An antibody Fv against a pentapeptide repeat protein

The target is a pentapeptide repeat-containing protein from Oscillatoriales: MPSYKEHIVAASELLQRYAAGERKFEQAYLSGANLQGAVLHGIDLEESILTGANLKGADLRGADLSWVDLSQADLSGADLRGACLTRADLNQTNLSRANLLKADLSLTDLSSTNLSEATMPDGKLHQS

The starting antibody Fv is: VH: QVQLVQSGAEVKKPGASVKVSCKASGYTFIIYYIHWVRQAPGQGLEWMGWINADSGETNYTQMFQGRVTMTRDTSISTAYMEVSRLRSDDTAVYYCARSWLNRLMPHRMDVWGKGTTVTVSS VL: QSALTQPPSASGSPGQSVTISCTGTSSDVEYLFLLSWYQQHPGKAPKLMIYEVSRRPSGVPDRFSGSKSGNTASLTVSGLQAEDEADYYCSSRASDYTVVFGGGTKLTVL

A model of the two together, with the target as the first chain:
């Protein structure tokens, strides 16, 4: 079984590897990472830890964010069109003004999630 | 509002079995592990195992392998833990607890039941 | 022996700071990466106080803080209050996805 130490990825390392064409970053430890405005479309972050990460305005179109811990993360203004967020932890997550068109939010609890002015998966603006 | 409600205290004789229930409410049951943790009188916390509430997959500590069975019924959001061939040193409070279904963090148990006292005496 | 070693006791006077250590004792335990701390008052269930070494759940006062250095994690309770008298447990995941608890530390407020 892989150790936790093999999952540790600095934000700068992630961005360098992504720019080089790598897309599979399953089970990455990115808690608190500064990824504001990052270009990460199509990234595979399945089952990763992004607790408290800064993803303001990030491009996450088509990303696999299933099972991801995004609790307390800031995804305000992020582009999440077509992203898979199934079974993600969105407790206290800021998704205000995010674009979630055609995103999959199956089996998530949104009761503590900030969705102010977000475009919801069906294309409607969230009215909170 | 999120809570785990456990079944009541049990008194058993050595050699018997006990089955403790843990009913979840206020959240989506199938996106969490349910753990069982026991505490003998005056002793520390001892992790027994977890069950994946979605798949039913279990993982038990080696000490309990072969004596413990963890199950769940998703239709009533309830987990069960059964210990067979009880011994006097199985006398303890048995807690259920949940952790979000991410295999990196099973030790983040954010909600606990109040415990079920099981006394094994002849 | 537990793979996570804690001192059996700690004490301090009201208003002081107390630090409780948790040291990994086995290469099989991934103990410092995502370590959790629990508080338990007598007769009560444990309560999660710290996760991911240093993060606090909602409702936990900021006088509870966590850190790590090398193979040792620490829980610090500052501004010590009478209600902080309790048992404290660290916890980590093992490599086989099982969970390990430390042996516990009894904190006494003098």
């Amino acid at each position: 079984m892989p150790s936790y130490k093999e999952h540790i990825v600095a934000a700068s390392e992630l961005l360098q590897r992504y720019a080089a064409g790598e897309r599979k970053f399953e089970q990455a430890y990115l808690s608190g990472a500064n990824l504001q405005g990052a270009v990460l479309h199509g990234i595979d972050l399945e089952e990763s830890i992004l607790t408290g990460a800064n993803l303001k305005g990030a491009d996450l179109r088509g990303a696999d964010l299933s099972w991801v811990d995004l609790s307390q993360a800031d995804l305000s203004g992020a582009d999440l069109r077509g992203a898979c967020l199934t079974r993600a932890d969105l407790n206290q997550t800021n998704l205000s003004r995010a674009n979630l068109l055609k995103a999959d939010l199956s089996l998530t609890d949104l009761s503590s999630t900030n969705l102010s002015e977000a475009t919801m998966p069906d294309g409607k603006l969230h009215q909170s | 509002q999120v809570q785990l409600v456990q079944s009541g205290a049990e008194v058993k004789k050595p050699g018997a079995s006990v089955k403790v229930s843990c009913k979840a409410s206020g959240y989506t049951f199938i996106i969490y592990y349910i753990h069982w943790v026991r505490q003998a009188p005056g002793q520390g916390l001892e992790w027994m195992g977890w069950i994946n509430a979605d798949s039913g997959e279990t993982n038990y500590t080696q000490m309990f392998q072969g004596r413990v069975t963890m199950t769940r019924d998703t239709s009533i959001s309830t987990a069960y833990m059964e210990v067979s061939r009880l011994r006097s040193d199985d006398t303890a409070v048995y807690y259920c607890a949940r952790s979000w279904l991410n295999r990196l963090m099973p030790h983040r148990m954010d909600v606990w039941g109040k415990g079920t006292t099981v006394t094994v005496s002849s | 022996q537990s793979a996570l070693t804690q001192p059996p006791s700690a004490s301090g006077s009201p208003g002081q700071s107390v630090t409780i250590s948790c040291t990994g004792t086995s290469s099989d335990v991934e103990y410092l990466f995502l370590l959790s701390w629990y508080q338990q008052h007598p007769g009560k269930a444990p309560k999660l106080m710290i996760y991911e070494v240093s993060r606090r759940p909602s409702g936990v006062p900021d006088r509870f803080s966590g850190s790590k250095s090398g193979n040792t994690a620490s829980l610090t309770v500052s501004g010590l209050q009478a209600e902080d008298e309790a048992d404290y447990y660290c916890s980590s995941r093992a490599s086989d996805y099982t969970v390990v608890f430390g042996g516990g530390t009894k904190l006494t407020v003098l």

The site consists mostly of target loops. It offers acidic Glu47, Asp69 and Asp89, basic Arg87, and nonpolar or aromatic surface at Tyr4, Ile8, Tyr29, Ile49 and Trp67. Heavy-chain CDR-H3 covers the acidic residues and their neighbours, while the light chain meets target Tyr4, Tyr29, Ser31 and Thr51. Numbering is sequential along each chain. All structures and binding outcomes here come from computation, not experiment. Each step is compared with the parent, the best design up to that point.

The first step makes heavy-chain L101M, and predicted binding is enhanced. Leucine and methionine both rest against target Trp67. The more flexible methionine may fit the indole ring better, although the contacts show no difference. The change is kept.

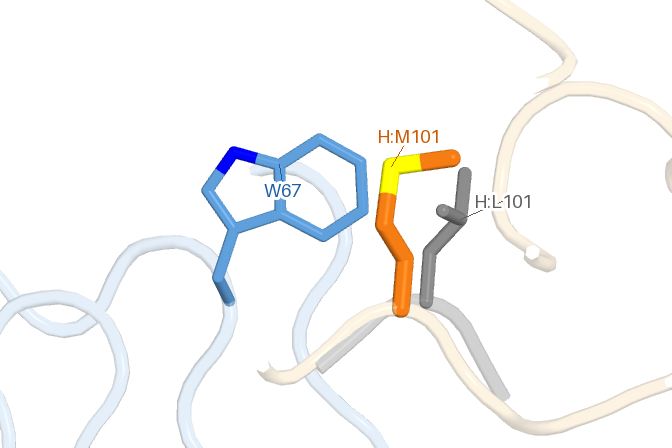
Heavy-chain L101M beside target Trp67, with the old side chain gray, the new one orange and the target blue. The close-ups each come from a single predicted structure, whose polar contacts are dashed; only those that persist from model to model count as bonds in the text.

Heavy-chain W100H+M101Y+L104S is set against the parent, and its predicted binding is far worse. The variant cannot be placed reliably on the target. In the parent, heavy-chain Trp100 spans target Trp67, Val68, Asp69, Ala88 and Asp89, heavy-chain Met101 meets target Trp67, and heavy-chain Leu104 lies against target His7, Gln27 and Ile49. Disturbing so much nonpolar contact at once may be the cause, but no single change can be blamed.

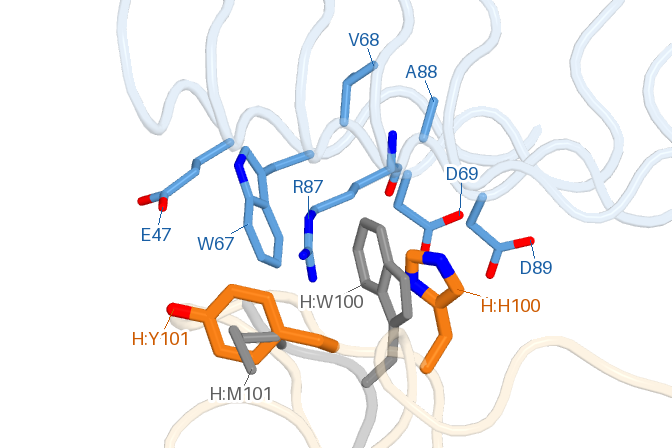
Heavy-chain W100H+M101Y near target Trp67, Asp69 and Asp89.

Following light-chain A94G, the Fv is predicted to bind more strongly. Neither residue at this CDR-L3 position makes lasting contact with the target, but heavy-chain Asn102 recovers a hydrogen bond to the backbone of target Trp67. Glycine may let the neighbouring loops settle differently. The change joins the parent.

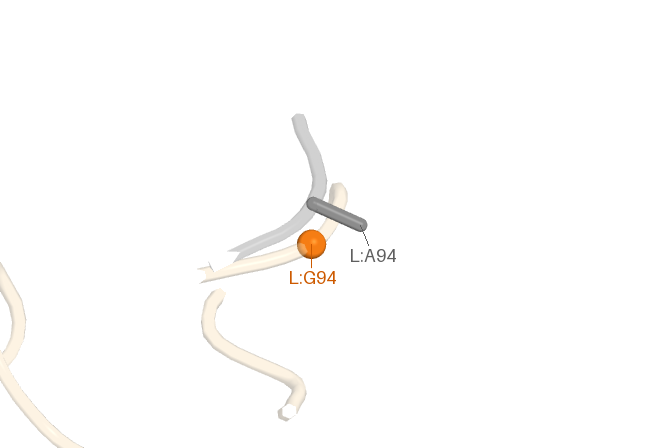
Light-chain A94G, with no target residue close enough to draw.

For heavy-chain R108H with light-chain D28T+Y97M, the computed result is a loss of binding. Heavy-chain Arg108 forms a salt bridge with target Asp69, which the shorter, mostly neutral histidine gives up, and heavy-chain Met105 also leaves that aspartate. Light-chain position 28 stays clear of the target, and light-chain Tyr97 has only a faint contact with target Gln27 to lose. New packing on target Tyr4 does not appear to compensate. The missing salt bridge is a plausible cause, though it is not isolated.

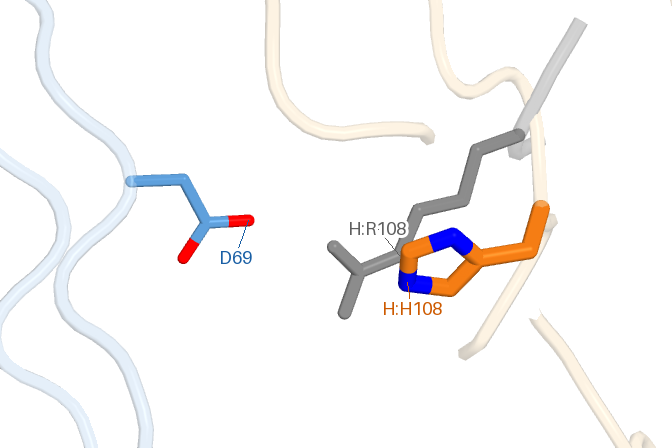
Heavy-chain R108H beside target Asp69.

With heavy-chain M105R, predicted affinity is far lower. Methionine lies against target Ile49 and Asp69, whereas the arginine variant finds no dependable binding mode. A nearby aspartate is apparently not enough for this loop to accommodate a long, charged side chain.

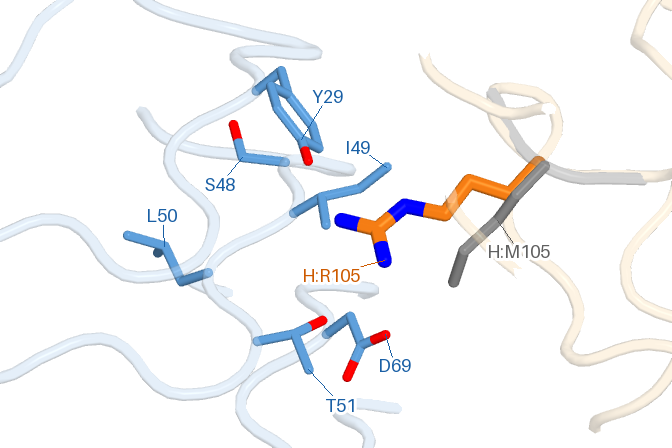
Heavy-chain M105R laid onto the parent's pose, near target Ile49, Thr51 and Asp69.

The next mutant is heavy-chain I30T+A53T+M105K, and predicted binding is greatly diminished. Again the placement is uncertain. In the parent, the backbone of heavy-chain Ile30 hydrogen-bonds to target Arg87, and heavy-chain Ala53 makes no stable contact. Lysine, like arginine, puts a charge where methionine meets target Ile49, so it may share the same difficulty, although the threonines could contribute.

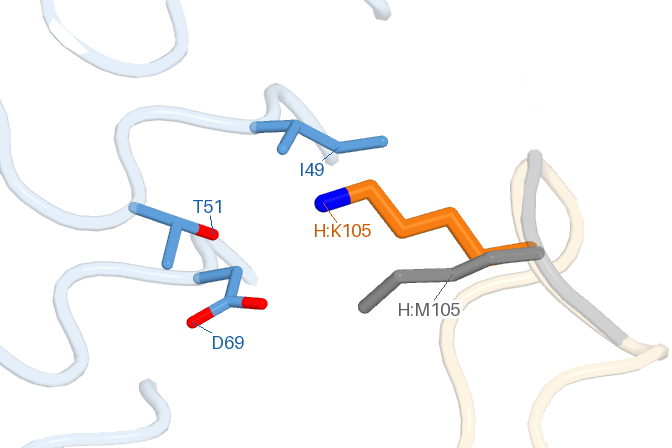
Heavy-chain M105K laid onto the parent's pose, near target Ile49, Thr51 and Asp69.

Heavy-chain L104N with light-chain E30H+R55G is judged about equivalent to the parent in predicted binding. The Fv, however, sits differently. Heavy-chain Asn104 hydrogen-bonds to target Asp89, replacing the leucine's packing on target His7, Gln27 and Ile49. Light-chain position 30 loses target Ser3 and Tyr4, and light-chain position 55 loses its hydrogen bonds to target Ser31 and Thr51. A tie in another pose does not show that these contacts are dispensable in the original one. The parent stands.

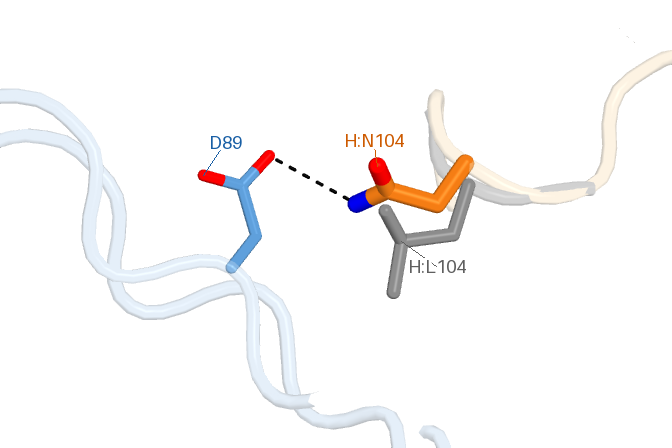
Heavy-chain L104N beside target Asp89, with the parent laid onto the new pose.

After heavy-chain I30L+D54F with light-chain F33Y, the Fv is expected to bind much more weakly. No reliable complex emerges. Phenylalanine cannot reproduce the salt bridge from heavy-chain Asp54 to target Arg87, the residue that also bonds to the backbone of heavy-chain Ile30. Light-chain Phe33 gains a hydroxyl where it nestles among target Tyr4, Ile8 and Tyr29. Either region could account for the loss.

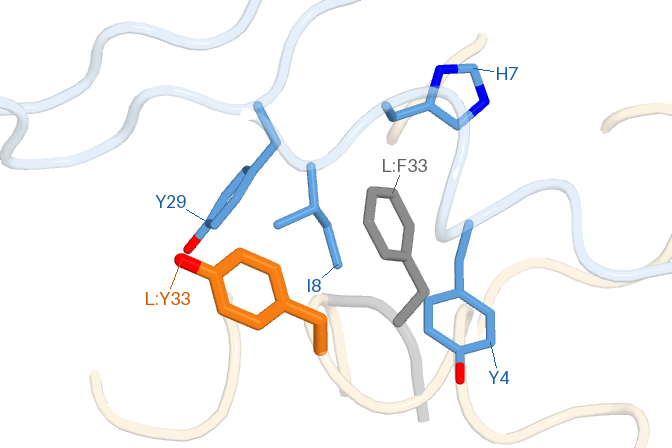
Light-chain F33Y laid onto the parent's pose, among target Tyr4, His7, Ile8 and Tyr29.

Heavy-chain W100R+M101L with light-chain Y97S gives a large predicted gain over the parent. Heavy-chain Arg100 exchanges the tryptophan's broad coverage for a hydrogen bond to the backbone of target Arg87 and packing on target Asp89. The restored heavy-chain Leu101 still meets target Trp67, and light-chain Ser97 gives up the marginal contact with target Gln27. A positive hydrogen-bond donor plausibly suits this acidic region better than an indole, but the credit belongs to the set. All three changes are carried forward.

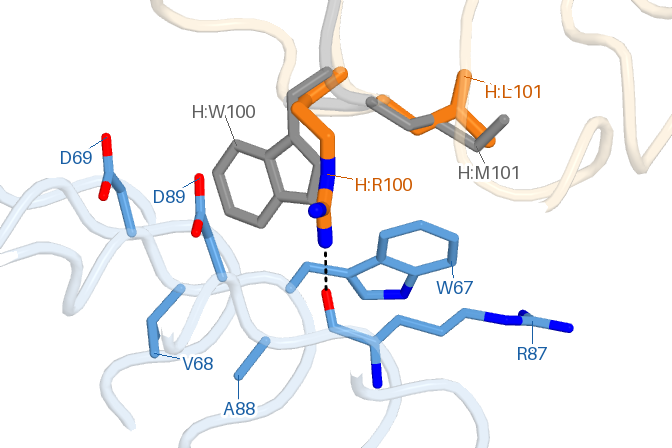
Heavy-chain W100R+M101L near target Trp67, Arg87 and Asp89.

When heavy-chain M105R is made in this new parent, computed affinity is far lower. The arginine keeps the methionine's contact with target Ile49 and adds salt bridges to target Asp69 and Asp89. Meanwhile, heavy-chain Ile31 loses its packing on target Arg87, and heavy-chain Asn102 its packing on target Glu47. Forming the bridges may pull the rest of the interface out of register.

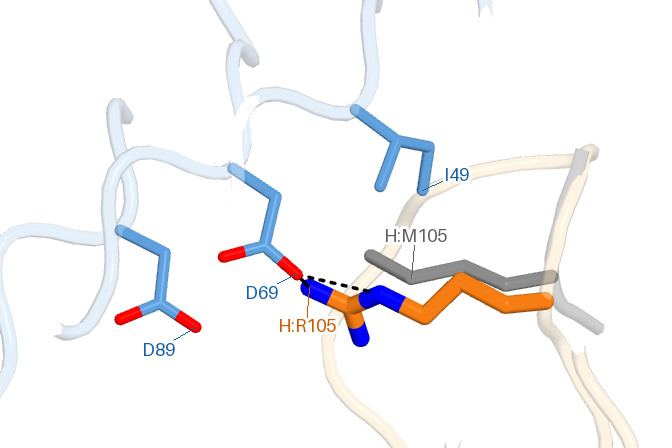
Heavy-chain M105R with target Ile49, Asp69 and Asp89.

In the light-chain L35V mutant, predicted binding is diminished. Neither side chain holds a contact with the target, so the interface offers no direct explanation. The larger leucine may help support CDR-L1.

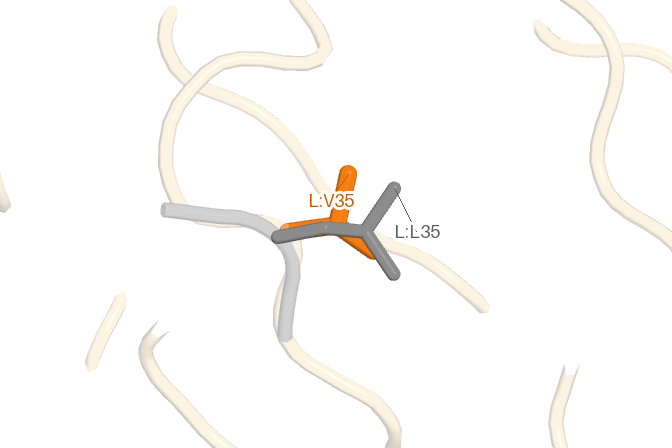
Light-chain L35V, with no target residue within drawing range.

Heavy-chain M105R+P106L with light-chain E30G is weighed against the parent, and its predicted binding is better. Heavy-chain Arg105 again bridges target Asp69 and Asp89, and it packs against target Ile49 and Asp69. This time heavy-chain Asn102 keeps its packing and adds a hydrogen bond to the backbone of target Ser48. Heavy-chain position 106 stays off the target, and light-chain position 30 only grazes target Tyr4 before and after. Since M105R alone is unfavorable in the same parent, one or both companions must make the difference. Removing the adjacent proline may free the backbone to position the arginine. All three changes are kept.

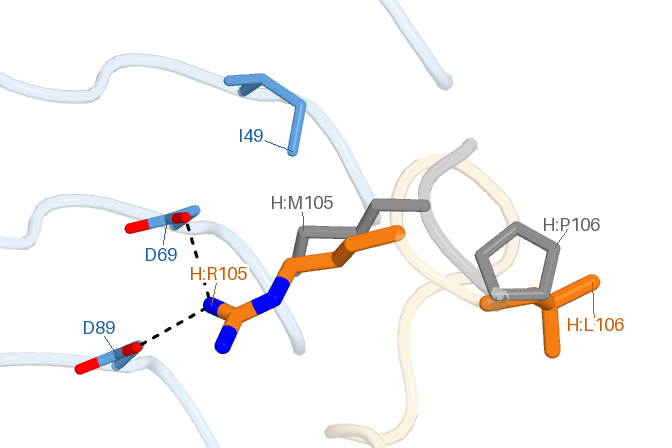
Heavy-chain M105R+P106L near target Ile49, Asp69 and Asp89.

Following heavy-chain L104Y, modelled binding is much weaker. Leucine fits among target His7, Gln27 and Ile49, while the tyrosine variant has no convincing placement. The ring is probably too bulky for that space.

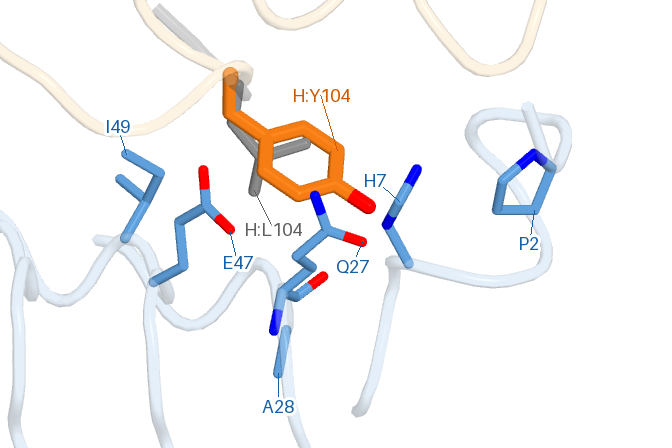
Heavy-chain L104Y laid onto the parent's pose, near target His7, Gln27 and Ile49.

For light-chain D96Q, the predicted result is parity with the parent. Neither residue engages the target persistently, and the loss of a hydrogen bond between light-chain Glu52 and target Tyr29 has little apparent effect. The change is not adopted.

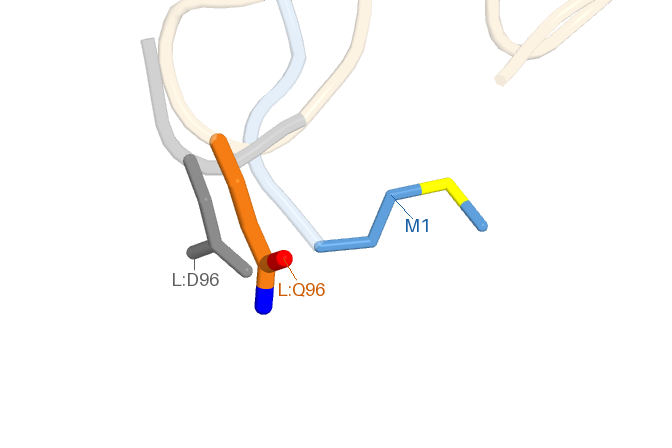
Light-chain D96Q with target Met1.

With heavy-chain R103Y and light-chain V29I+F33E, expected affinity is far lower. Heavy-chain Tyr103 keeps the backbone hydrogen bond to target Glu47 and touches target Met1, but forfeits the arginine's salt bridge and packing with that glutamate. Light-chain Glu33 loses target Tyr4 and places a charge against target Ile8 and Tyr29, while light-chain position 29 remains out of contact. The lost ion pair and the lost aromatic packing may both matter.

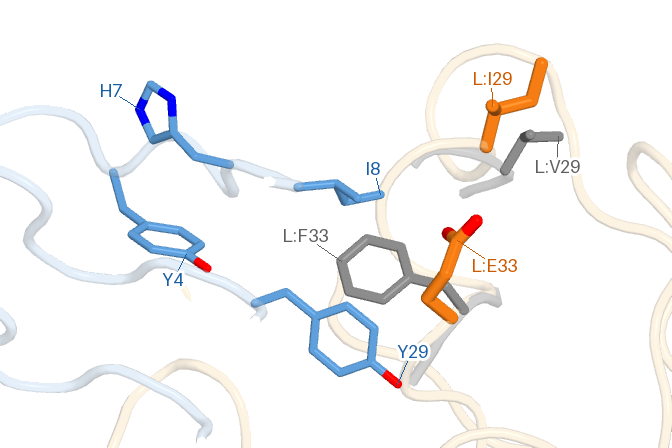
Light-chain V29I+F33E near target Tyr4, His7, Ile8 and Tyr29.

The best design carries heavy-chain W100R+M105R+P106L and light-chain E30G+A94G+Y97S. It has a confidently modelled interface and is predicted to bind far better than the starting Fv. Its sequence is: VH: QVQLVQSGAEVKKPGASVKVSCKASGYTFIIYYIHWVRQAPGQGLEWMGWINADSGETNYTQMFQGRVTMTRDTSISTAYMEVSRLRSDDTAVYYCARSRLNRLRLHRMDVWGKGTTVTVSS VL: QSALTQPPSASGSPGQSVTISCTGTSSDVGYLFLLSWYQQHPGKAPKLMIYEVSRRPSGVPDRFSGSKSGNTASLTVSGLQAEDEADYYCSSRGSDSTVVFGGGTKLTVL

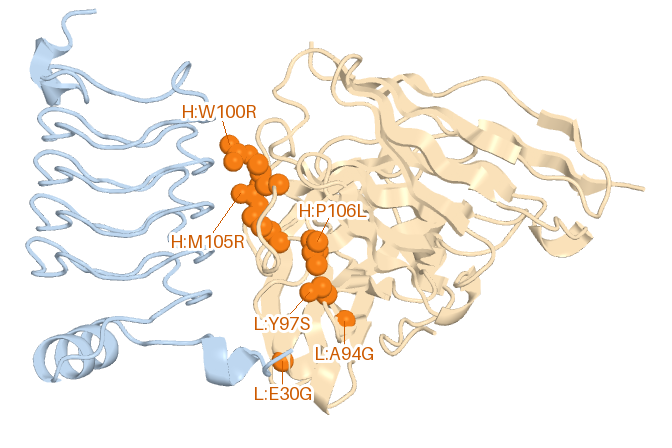
The final complex, with the target pale blue, the Fv pale orange and side chains that differ from the start as orange spheres.

Against this target, the predictions favor an arginine-rich CDR-H3. Heavy-chain Arg103 pairs with target Glu47, heavy-chain Arg105 and Arg108 serve the acidic patch of target Asp69 and Asp89, and heavy-chain Arg100 reaches the backbone of target Arg87. Heavy-chain Asn102 adds hydrogen bonds to the target backbone, and heavy-chain Asp54 answers the charge of target Arg87. Nonpolar packing in this pose is best left to heavy-chain Leu104, beside target Ile49, and light-chain Phe33, among target Tyr4, Ile8 and Tyr29. Light-chain Glu52 and Arg55 supply hydrogen bonds to target Ser31 and Thr51.

The predictions disfavor a bulky ring at heavy-chain 104, a smaller side chain at light-chain 35 and, less certainly, removing the established salt bridges or making light-chain 33 more polar. A positive charge at heavy-chain 105 is favored only alongside heavy-chain P106L and light-chain E30G, which suggests that complementary charge helps only when the surrounding loops can accommodate it.